Varying an antibody against a Streptomyces winged helix protein

The starting design was an antibody Fv modelled against a winged helix DNA-binding protein from Streptomyces, its heavy chain (HC) and light chain (LC) loops spread over a largely helical surface. The structures and outcomes here are all predictions, with no binding measurements behind them.

Target: MTTTETTETTETAEHDRDQAFSYSHDDDGLLDQPIGYWSWAANKAVIDYIRAGLQEVELTQPQWWVLNQVRDGNRRRDEVFTLLRNYLDVGEALNGAIDDLIGRGLVATENAPEGGDGEGEALLSLTESGAERLDRATERQLKSLARIREGVSDADFLTTMKVLQRMIHNTDGKAWHH

Starting design: VH: QVQLQESGPGLVKPSETLSLTCTVSGGSISDSGLHWGWIRQPPGKGLEWIGSIDEIGITNYNPSLKSRVTISVDTSKNQFSLKMNSMTAADTAVYYCARGNSSGGFWLPLLSSFYIDYWGQGTLVTVSS VL: QSALTQPPSVSGAPGQRVAISCTGSSAYISPGVRNHWYQQLPRTAPKLLIYGNFLRASGVPDRFSGSQSGTSASLVITGLQPEDEADYFCQSHLPFSPRPVFGTGTKVTVL

Modelled complex:
């Protein structure tokens, strides 16, 4: 009973979400909509949704990035900094993320069994718990990306990216990372 | 137009180390955002990625091969190399060097796309006594 | 067990349409992961054919098209030509990682 009702309720919610969608205006009205508001609203909604998904698996964004970089085993701590440096300006945030992962038993260090003399040369790897957590996070994030792209074709997405970049260019804007 | 060319021995004895070099022309191995890698194909079979190295020396290896693979770069010669230890008959394949192209978001340093835009011609490596 | 499965072979007469499927788990076929295709002519290296699910590489005729939806990706060749006889590989990557994963390959035969 409960399982069947839960399953039917879930399918109904997905159906209701699809049927509830409508644009704010007809096509003529959409031509007049302010790009600044809609691009800001989309950015906020998407980023908040992605981060909420990570919270469900008890990870912060820097922690998820670290787990991905050490997935295949023995990677030096300073290598992780090099890989992530453009995304975190403050090393303390990344150090805190790594230390928390170690303290939670998700990441292990090697070659420093009694304490570290040089943390930059310590080798980081996933524990069994870390690998399991990363798998759950990966699955959850793939669901988030699928949900974000619902009703959005590849062609429409490509057009949207080109439009945004052209508008940035036309206003002498900068796009970080490119 | 970027071109990639493999060089190295075509015959390796069991338990010995394979050493291959890829020479890059028409482009710079130091360009950012690119991955320089190795892919192999046993005769009549599919493609298997071995690993890659980027312009700052960060490597990513196929976990099943990682214990015996080393990929390195020599920027002064515009080359990158593969060393694979403990070769067996199962390692007989055509070995390709390759350039990988990747993309990710500004605050997401994780990839949504990774593809090979240039392949070398391939070199057959036979493991036989 | 391959992460990406393709039919071993497909065939068609010149001028016909052939389609090649590429199937895998949602870890490898999903909106978060782009799919790509390579053509390998006999005794040659693979060459990039389709990238980003549907974008044609430079010089690729428009009779080649790619798409991705739900649980599968597809390469379609219309107006089949004798020179299209080759092996075709789909490729994705480990989610959020620069680790390509190749499909099992499909031989296209032109009758």

Numbering runs sequentially along each chain, and residues without an HC or LC label belong to the target. In CDR-H3, HC Trp107, Pro109 and Leu110 covered the region around Gln61, Trp64 and Trp65. CDR-H2 hydrogen-bonded to Arg75, while LC Phe96 nestled against Trp64 and the helix bearing Leu142. Each variant was built on the incumbent, the best design so far, and compared with it.

The first variant, HC Tyr61→Val with LC Phe54→Gly/Pro95→Gly/Phe96→Tyr, gave a large predicted loss. It could not be placed reliably on the target. The glycines removed side chains that had met Asp154, Ala155, Thr138 and Leu142, and tyrosine brought a hydroxyl to a largely nonpolar site, but these effects could not be separated.

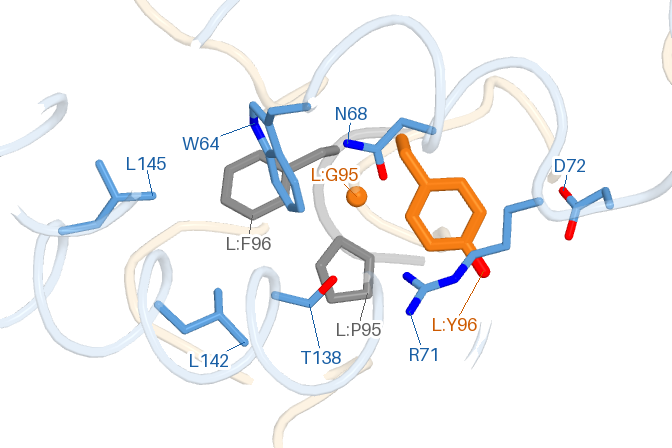
LC Phe96→Tyr/Pro95→Gly near target Trp64, Thr138 and Leu142, with old side chains gray, new ones orange and target residues blue. Here and below, any dashes link polar atoms that lie close in one sampled model; some don't hold up in repeat predictions, and the text doesn't count them.

HC Ile58→Tyr left the modelled interface about as good as before. This CDR-H2 position traded packing against Glu79 and Leu83 for the Asp72–Arg75 loop, including a hydrogen bond to the Gly73 backbone. HC Thr59 and Asn60 lost their bonds to Arg75, so the changes may have cancelled. Isoleucine stayed.

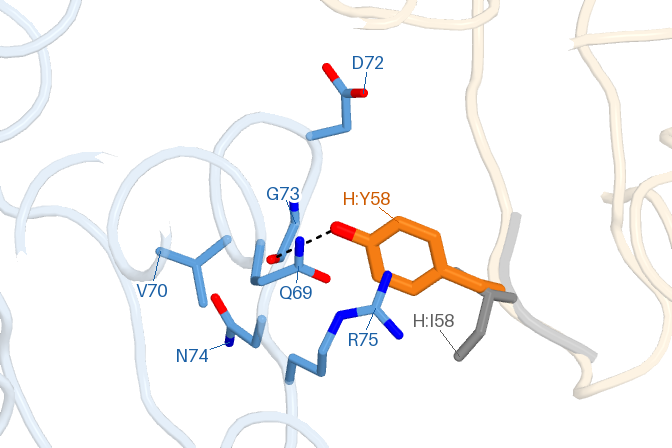
HC Ile58→Tyr beside target Asp72, Gly73 and Arg75, with the old binder laid onto the new pose.

With HC Tyr61→Met/Phe106→Ala/Leu110→Phe and LC Phe54→Tyr, the modelled interface deteriorated. HC Phe110 kept leucine's partners, Trp64, Trp65 and Asn68, while LC Tyr54 held Asp154 but lost Ala155. The other two positions had little contact before or after, leaving no obvious cause.

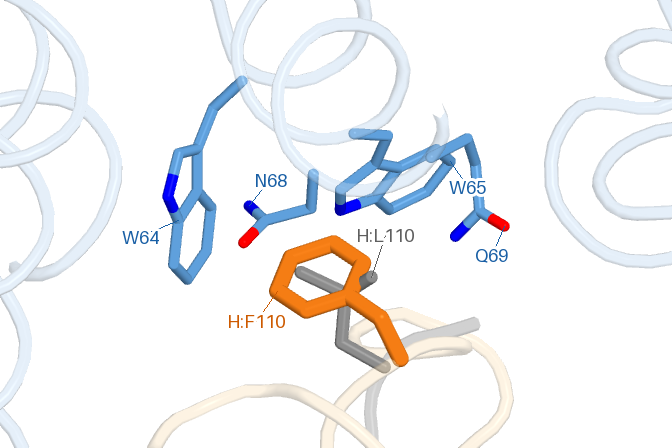
HC Leu110→Phe with target Trp64, Trp65 and Asn68.

A large predicted loss followed HC Asn60→Met with LC Asn53→Gln/Leu94→Phe/Phe96→Val. No trustworthy pose emerged. Methionine could not reproduce HC Asn60's hydrogen bond to Arg75, and valine offered much less surface than the LC Phe96 ring, though any of the substitutions might have contributed.

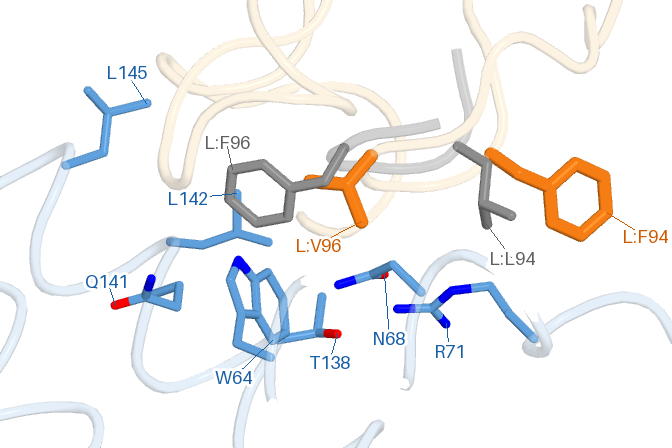
LC Phe96→Val/Leu94→Phe near target Trp64, Arg71 and Leu142.

LC Ser30→Asn, in CDR-L1, produced a predicted loss. Serine had only grazed Leu142, and asparagine leaned on it more fully. However, HC Pro109 lost Leu84 and HC Leu110 lost Trp65 and Asn68, suggesting that the new contact came at CDR-H3's expense.

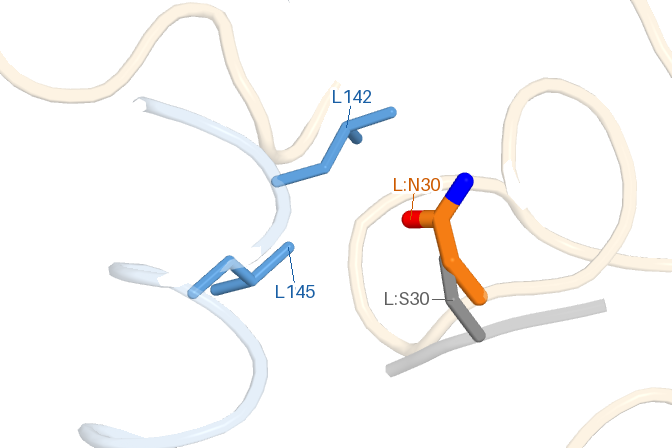
LC Ser30→Asn beside target Leu142 and Leu145.

The modelled interface deteriorated sharply with LC Gly32→Lys. The binding pose became uncertain. Glycine had sat close to Leu142 and Leu145, where a long, charged side chain probably fitted poorly, especially with the positive Arg149 nearby.

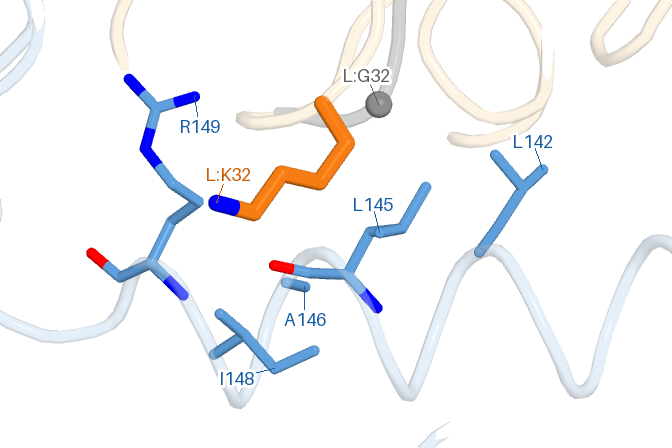
LC Gly32→Lys near target Leu142, Leu145 and Arg149, with the variant laid onto the earlier pose.

Combining HC Pro109→Ile with LC Pro31→Trp/Asn53→His/Arg99→Asn brought a predicted loss. LC Trp31 added Leu145 to proline's contacts with Ala146 and Arg149. But HC Ile109 left Trp65, Leu84 and Tyr87, LC His53 lost the bond to Asp154, and LC Asn99 replaced the Asp72 salt bridge with a neutral hydrogen bond. Together these apparently outweighed the additions.

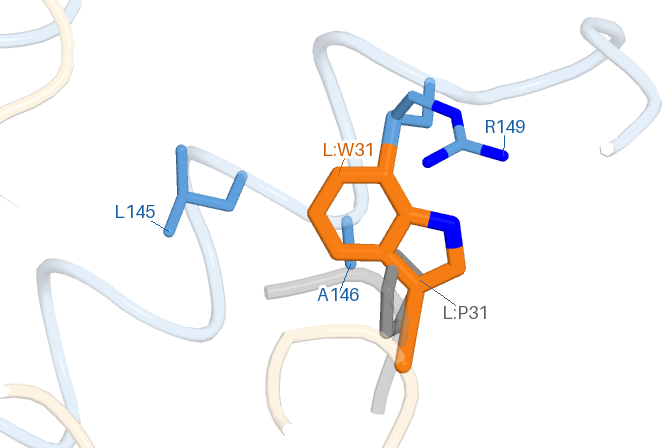
LC Pro31→Trp against target Leu145, Ala146 and Arg149.

HC Ile56→Phe/Ser102→Val/Trp107→Gly/Pro109→Asp yielded a predicted gain and became the incumbent. CDR-H3 rearranged: HC Asp109 hydrogen-bonded to Gln61, Trp64 and Gln141, whose side chains all offer donors that suit a carboxylate. HC Gly107 gave up tryptophan's packing on Ile47, Ile50 and Gln61, and bonded to Asn68 through its backbone.

Further backbone bonds linked the loop to Gln69 and His178, and HC Leu108 reached Trp65 as HC Leu110 left it. In CDR-H2, HC Phe56 kept Thr82 and added Arg85, while HC Val102 made no lasting contact. Glycine may have freed the loop to settle differently, but the gain belonged to the whole set.

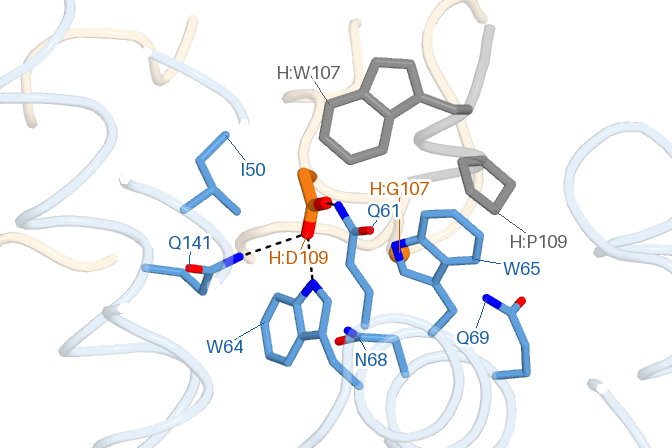
HC Pro109→Asp/Trp107→Gly among target Gln61, Trp64, Asn68 and Gln141, with the old binder laid onto the new pose.

With HC Phe106→Tyr the modelled interface improved, and this variant took over as incumbent. Both residues lay against Leu83 and bonded to Gln69 through the backbone. The only new feature was LC Arg99 approaching the like-charged Arg75, so the contacts did not explain the benefit.

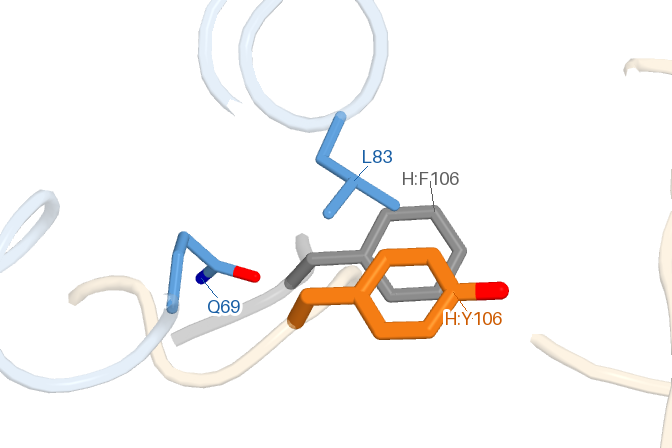
HC Phe106→Tyr with target Gln69 and Leu83.

LC Pro98→Ser caused a large predicted loss. Neither residue touched the target consistently, but proline's rigidity may have held CDR-L3 in shape. Elsewhere, LC Asn53 and Phe54 lost packing on Asp154 and Ala155 respectively, and LC Arg34 drew near the positive Arg149.

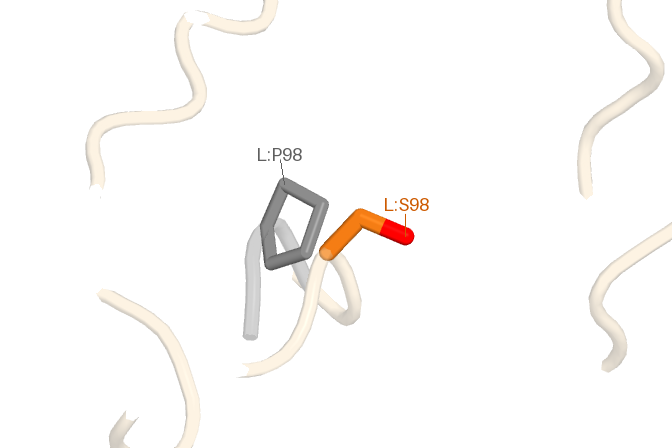
LC Pro98→Ser, with no target residue close enough to draw.

For LC Arg99→Gln, the predicted loss was large. Glutamine still hydrogen-bonded to Asp72 and removed the like-charge pairing with Arg75, but could not form the salt bridge. HC Tyr106 also lost its bond to Gln69. The positive charge at Asp72 seemed worth the nearby repulsion.

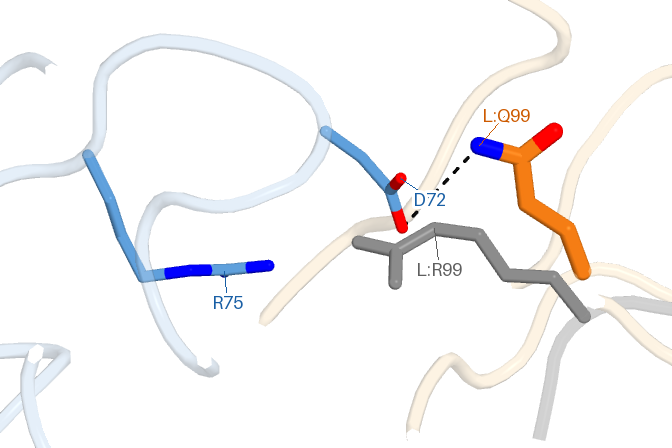
LC Arg99→Gln beside target Asp72 and Arg75.

HC Asn60→Tyr with LC Ser26→Trp/Ala27→His/Phe96→His made the modelled interface deteriorate markedly. In CDR-L1, LC Trp26 gained packing on Leu142 and Ala146, and LC His27 bonded to Glu139. However, HC Tyr60 exchanged the Arg75 bond for contact with Asp72, and the more polar LC His96 retained only Trp64. The new contacts apparently could not compensate.

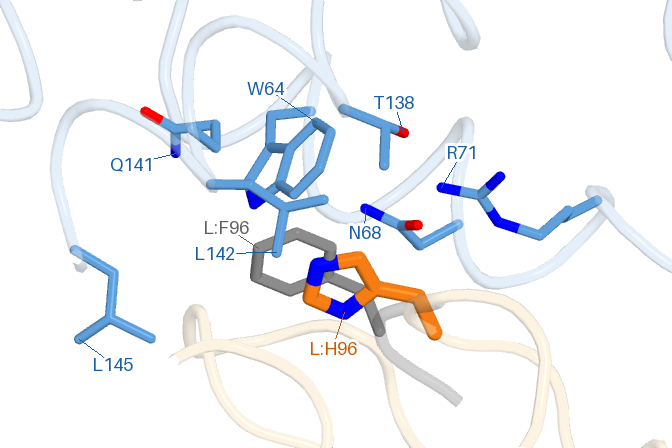
LC Phe96→His near target Trp64, Thr138, Gln141, Leu142 and Leu145.

On its own, LC Phe96→Leu resulted in a predicted loss. Leucine kept Trp64 but turned toward Trp65 and Asn68, abandoning Thr138, Gln141, Leu142 and Leu145. HC Tyr106 lost Gln69 and Leu83. Hydrophobicity alone seemed insufficient where the phenyl ring had spanned two helices.

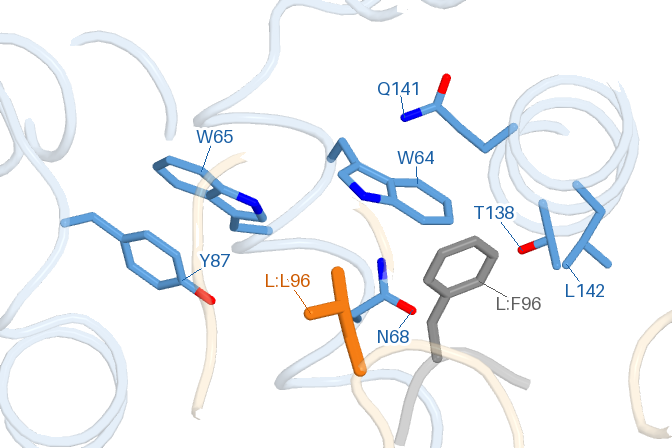
LC Phe96→Leu among target Trp64, Trp65, Asn68 and Leu142.

The modelled interface deteriorated greatly under LC Pro95→Tyr. Proline had rested on Thr138, whereas tyrosine met Leu142, and LC Pro31 slid from Ala146 to Leu145. A new salt bridge between LC Arg34 and Asp154 did not make up for it. A bulkier, less constrained residue may have shifted the light chain.

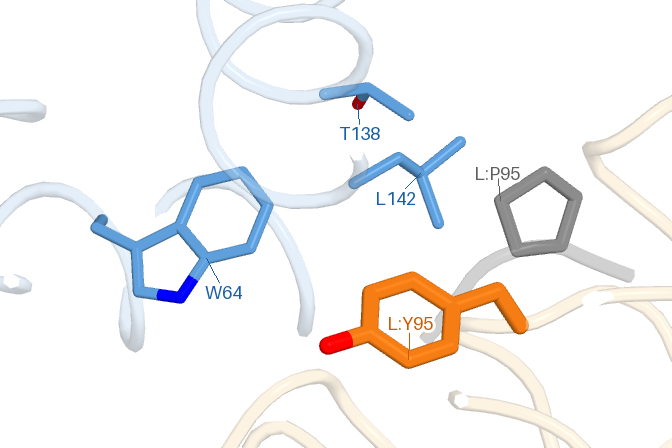
LC Pro95→Tyr near target Trp64, Thr138 and Leu142.

HC Ser30→Thr was predicted to be roughly neutral. This CDR-H1 position made no regular target contact with either side chain, so an extra methyl group presumably mattered little. Serine was retained.

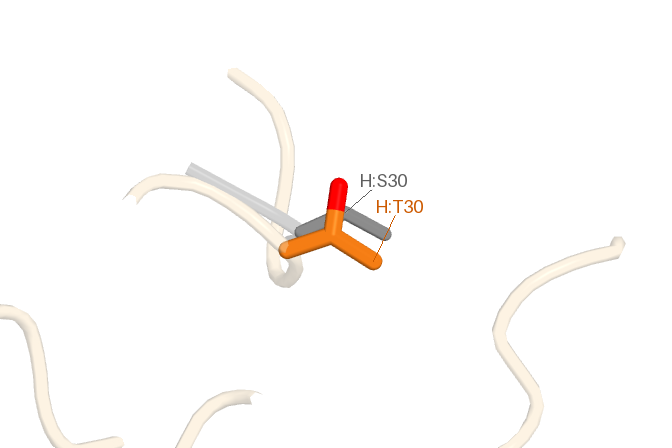
HC Ser30→Thr, with no target residue within drawing range.

HC Thr59→Ala/Tyr106→Phe/Gly107→Trp/Leu110→Gly came out as a large predicted loss. HC Trp107 kept the backbone bond to Asn68 and added packing on Asn68, Gln69 and Leu83, but HC Phe106 lost those last two partners, perhaps displaced by its neighbour. HC Ala59 lost the Arg75 bond and HC Gly110 left His178, so blame could not be narrowed.

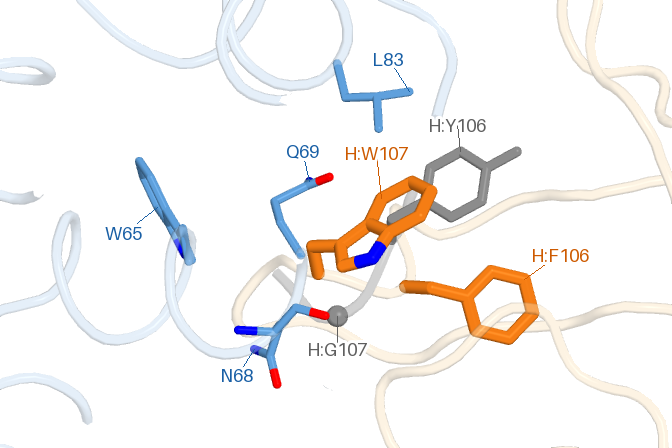
HC Gly107→Trp/Tyr106→Phe near target Asn68, Gln69 and Leu83.

The best design overall carried HC Ile56→Phe/Ser102→Val/Phe106→Tyr/Trp107→Gly/Pro109→Asp and the original light chain. It was a predicted gain over the start, with an interface modelled at moderate confidence.

Final design: VH: QVQLQESGPGLVKPSETLSLTCTVSGGSISDSGLHWGWIRQPPGKGLEWIGSIDEFGITNYNPSLKSRVTISVDTSKNQFSLKMNSMTAADTAVYYCARGNVSGGYGLDLLSSFYIDYWGQGTLVTVSS VL: QSALTQPPSVSGAPGQRVAISCTGSSAYISPGVRNHWYQQLPRTAPKLLIYGNFLRASGVPDRFSGSQSGTSASLVITGLQPEDEADYFCQSHLPFSPRPVFGTGTKVTVL

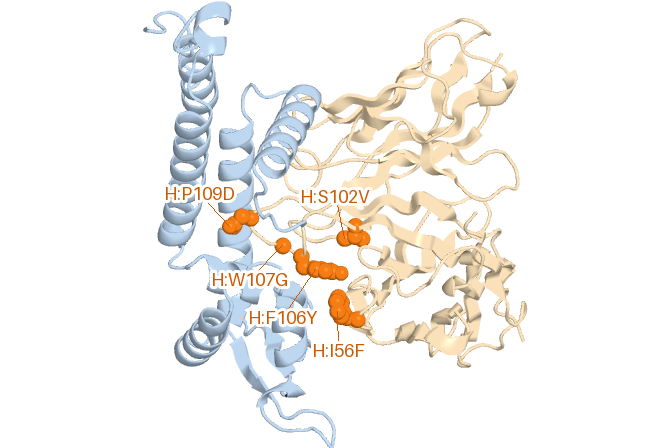
The final complex, with the target pale blue, the binder pale orange and side chains that differ from the start as orange spheres.

Against this target, the predictions favor phenylalanine at LC 96, bridging Trp64 and the Thr138–Leu145 helix, and a positive arginine at LC 99 for Asp72. They favor prolines at LC 95 and 98, and small residues at LC 30 and 32. In CDR-H3 they prefer tyrosine at HC 106 against Leu83. As part of a combination, they also favor glycine at HC 107 and aspartate at HC 109, the latter accepting hydrogen bonds from Gln61, Trp64 and Gln141.

Supporting contacts in the best model came from HC Leu108 on Trp65, Leu84 and Tyr87, HC Phe56 and Glu55 at Arg85, HC Thr59 and Asn60 at Arg75, and LC Asn53 and Phe54 at Asp154. The predictions argue against adding bulk beside Leu142, neutralizing the partner of Asp72, or assuming that a proline is dispensable because it does not touch the target.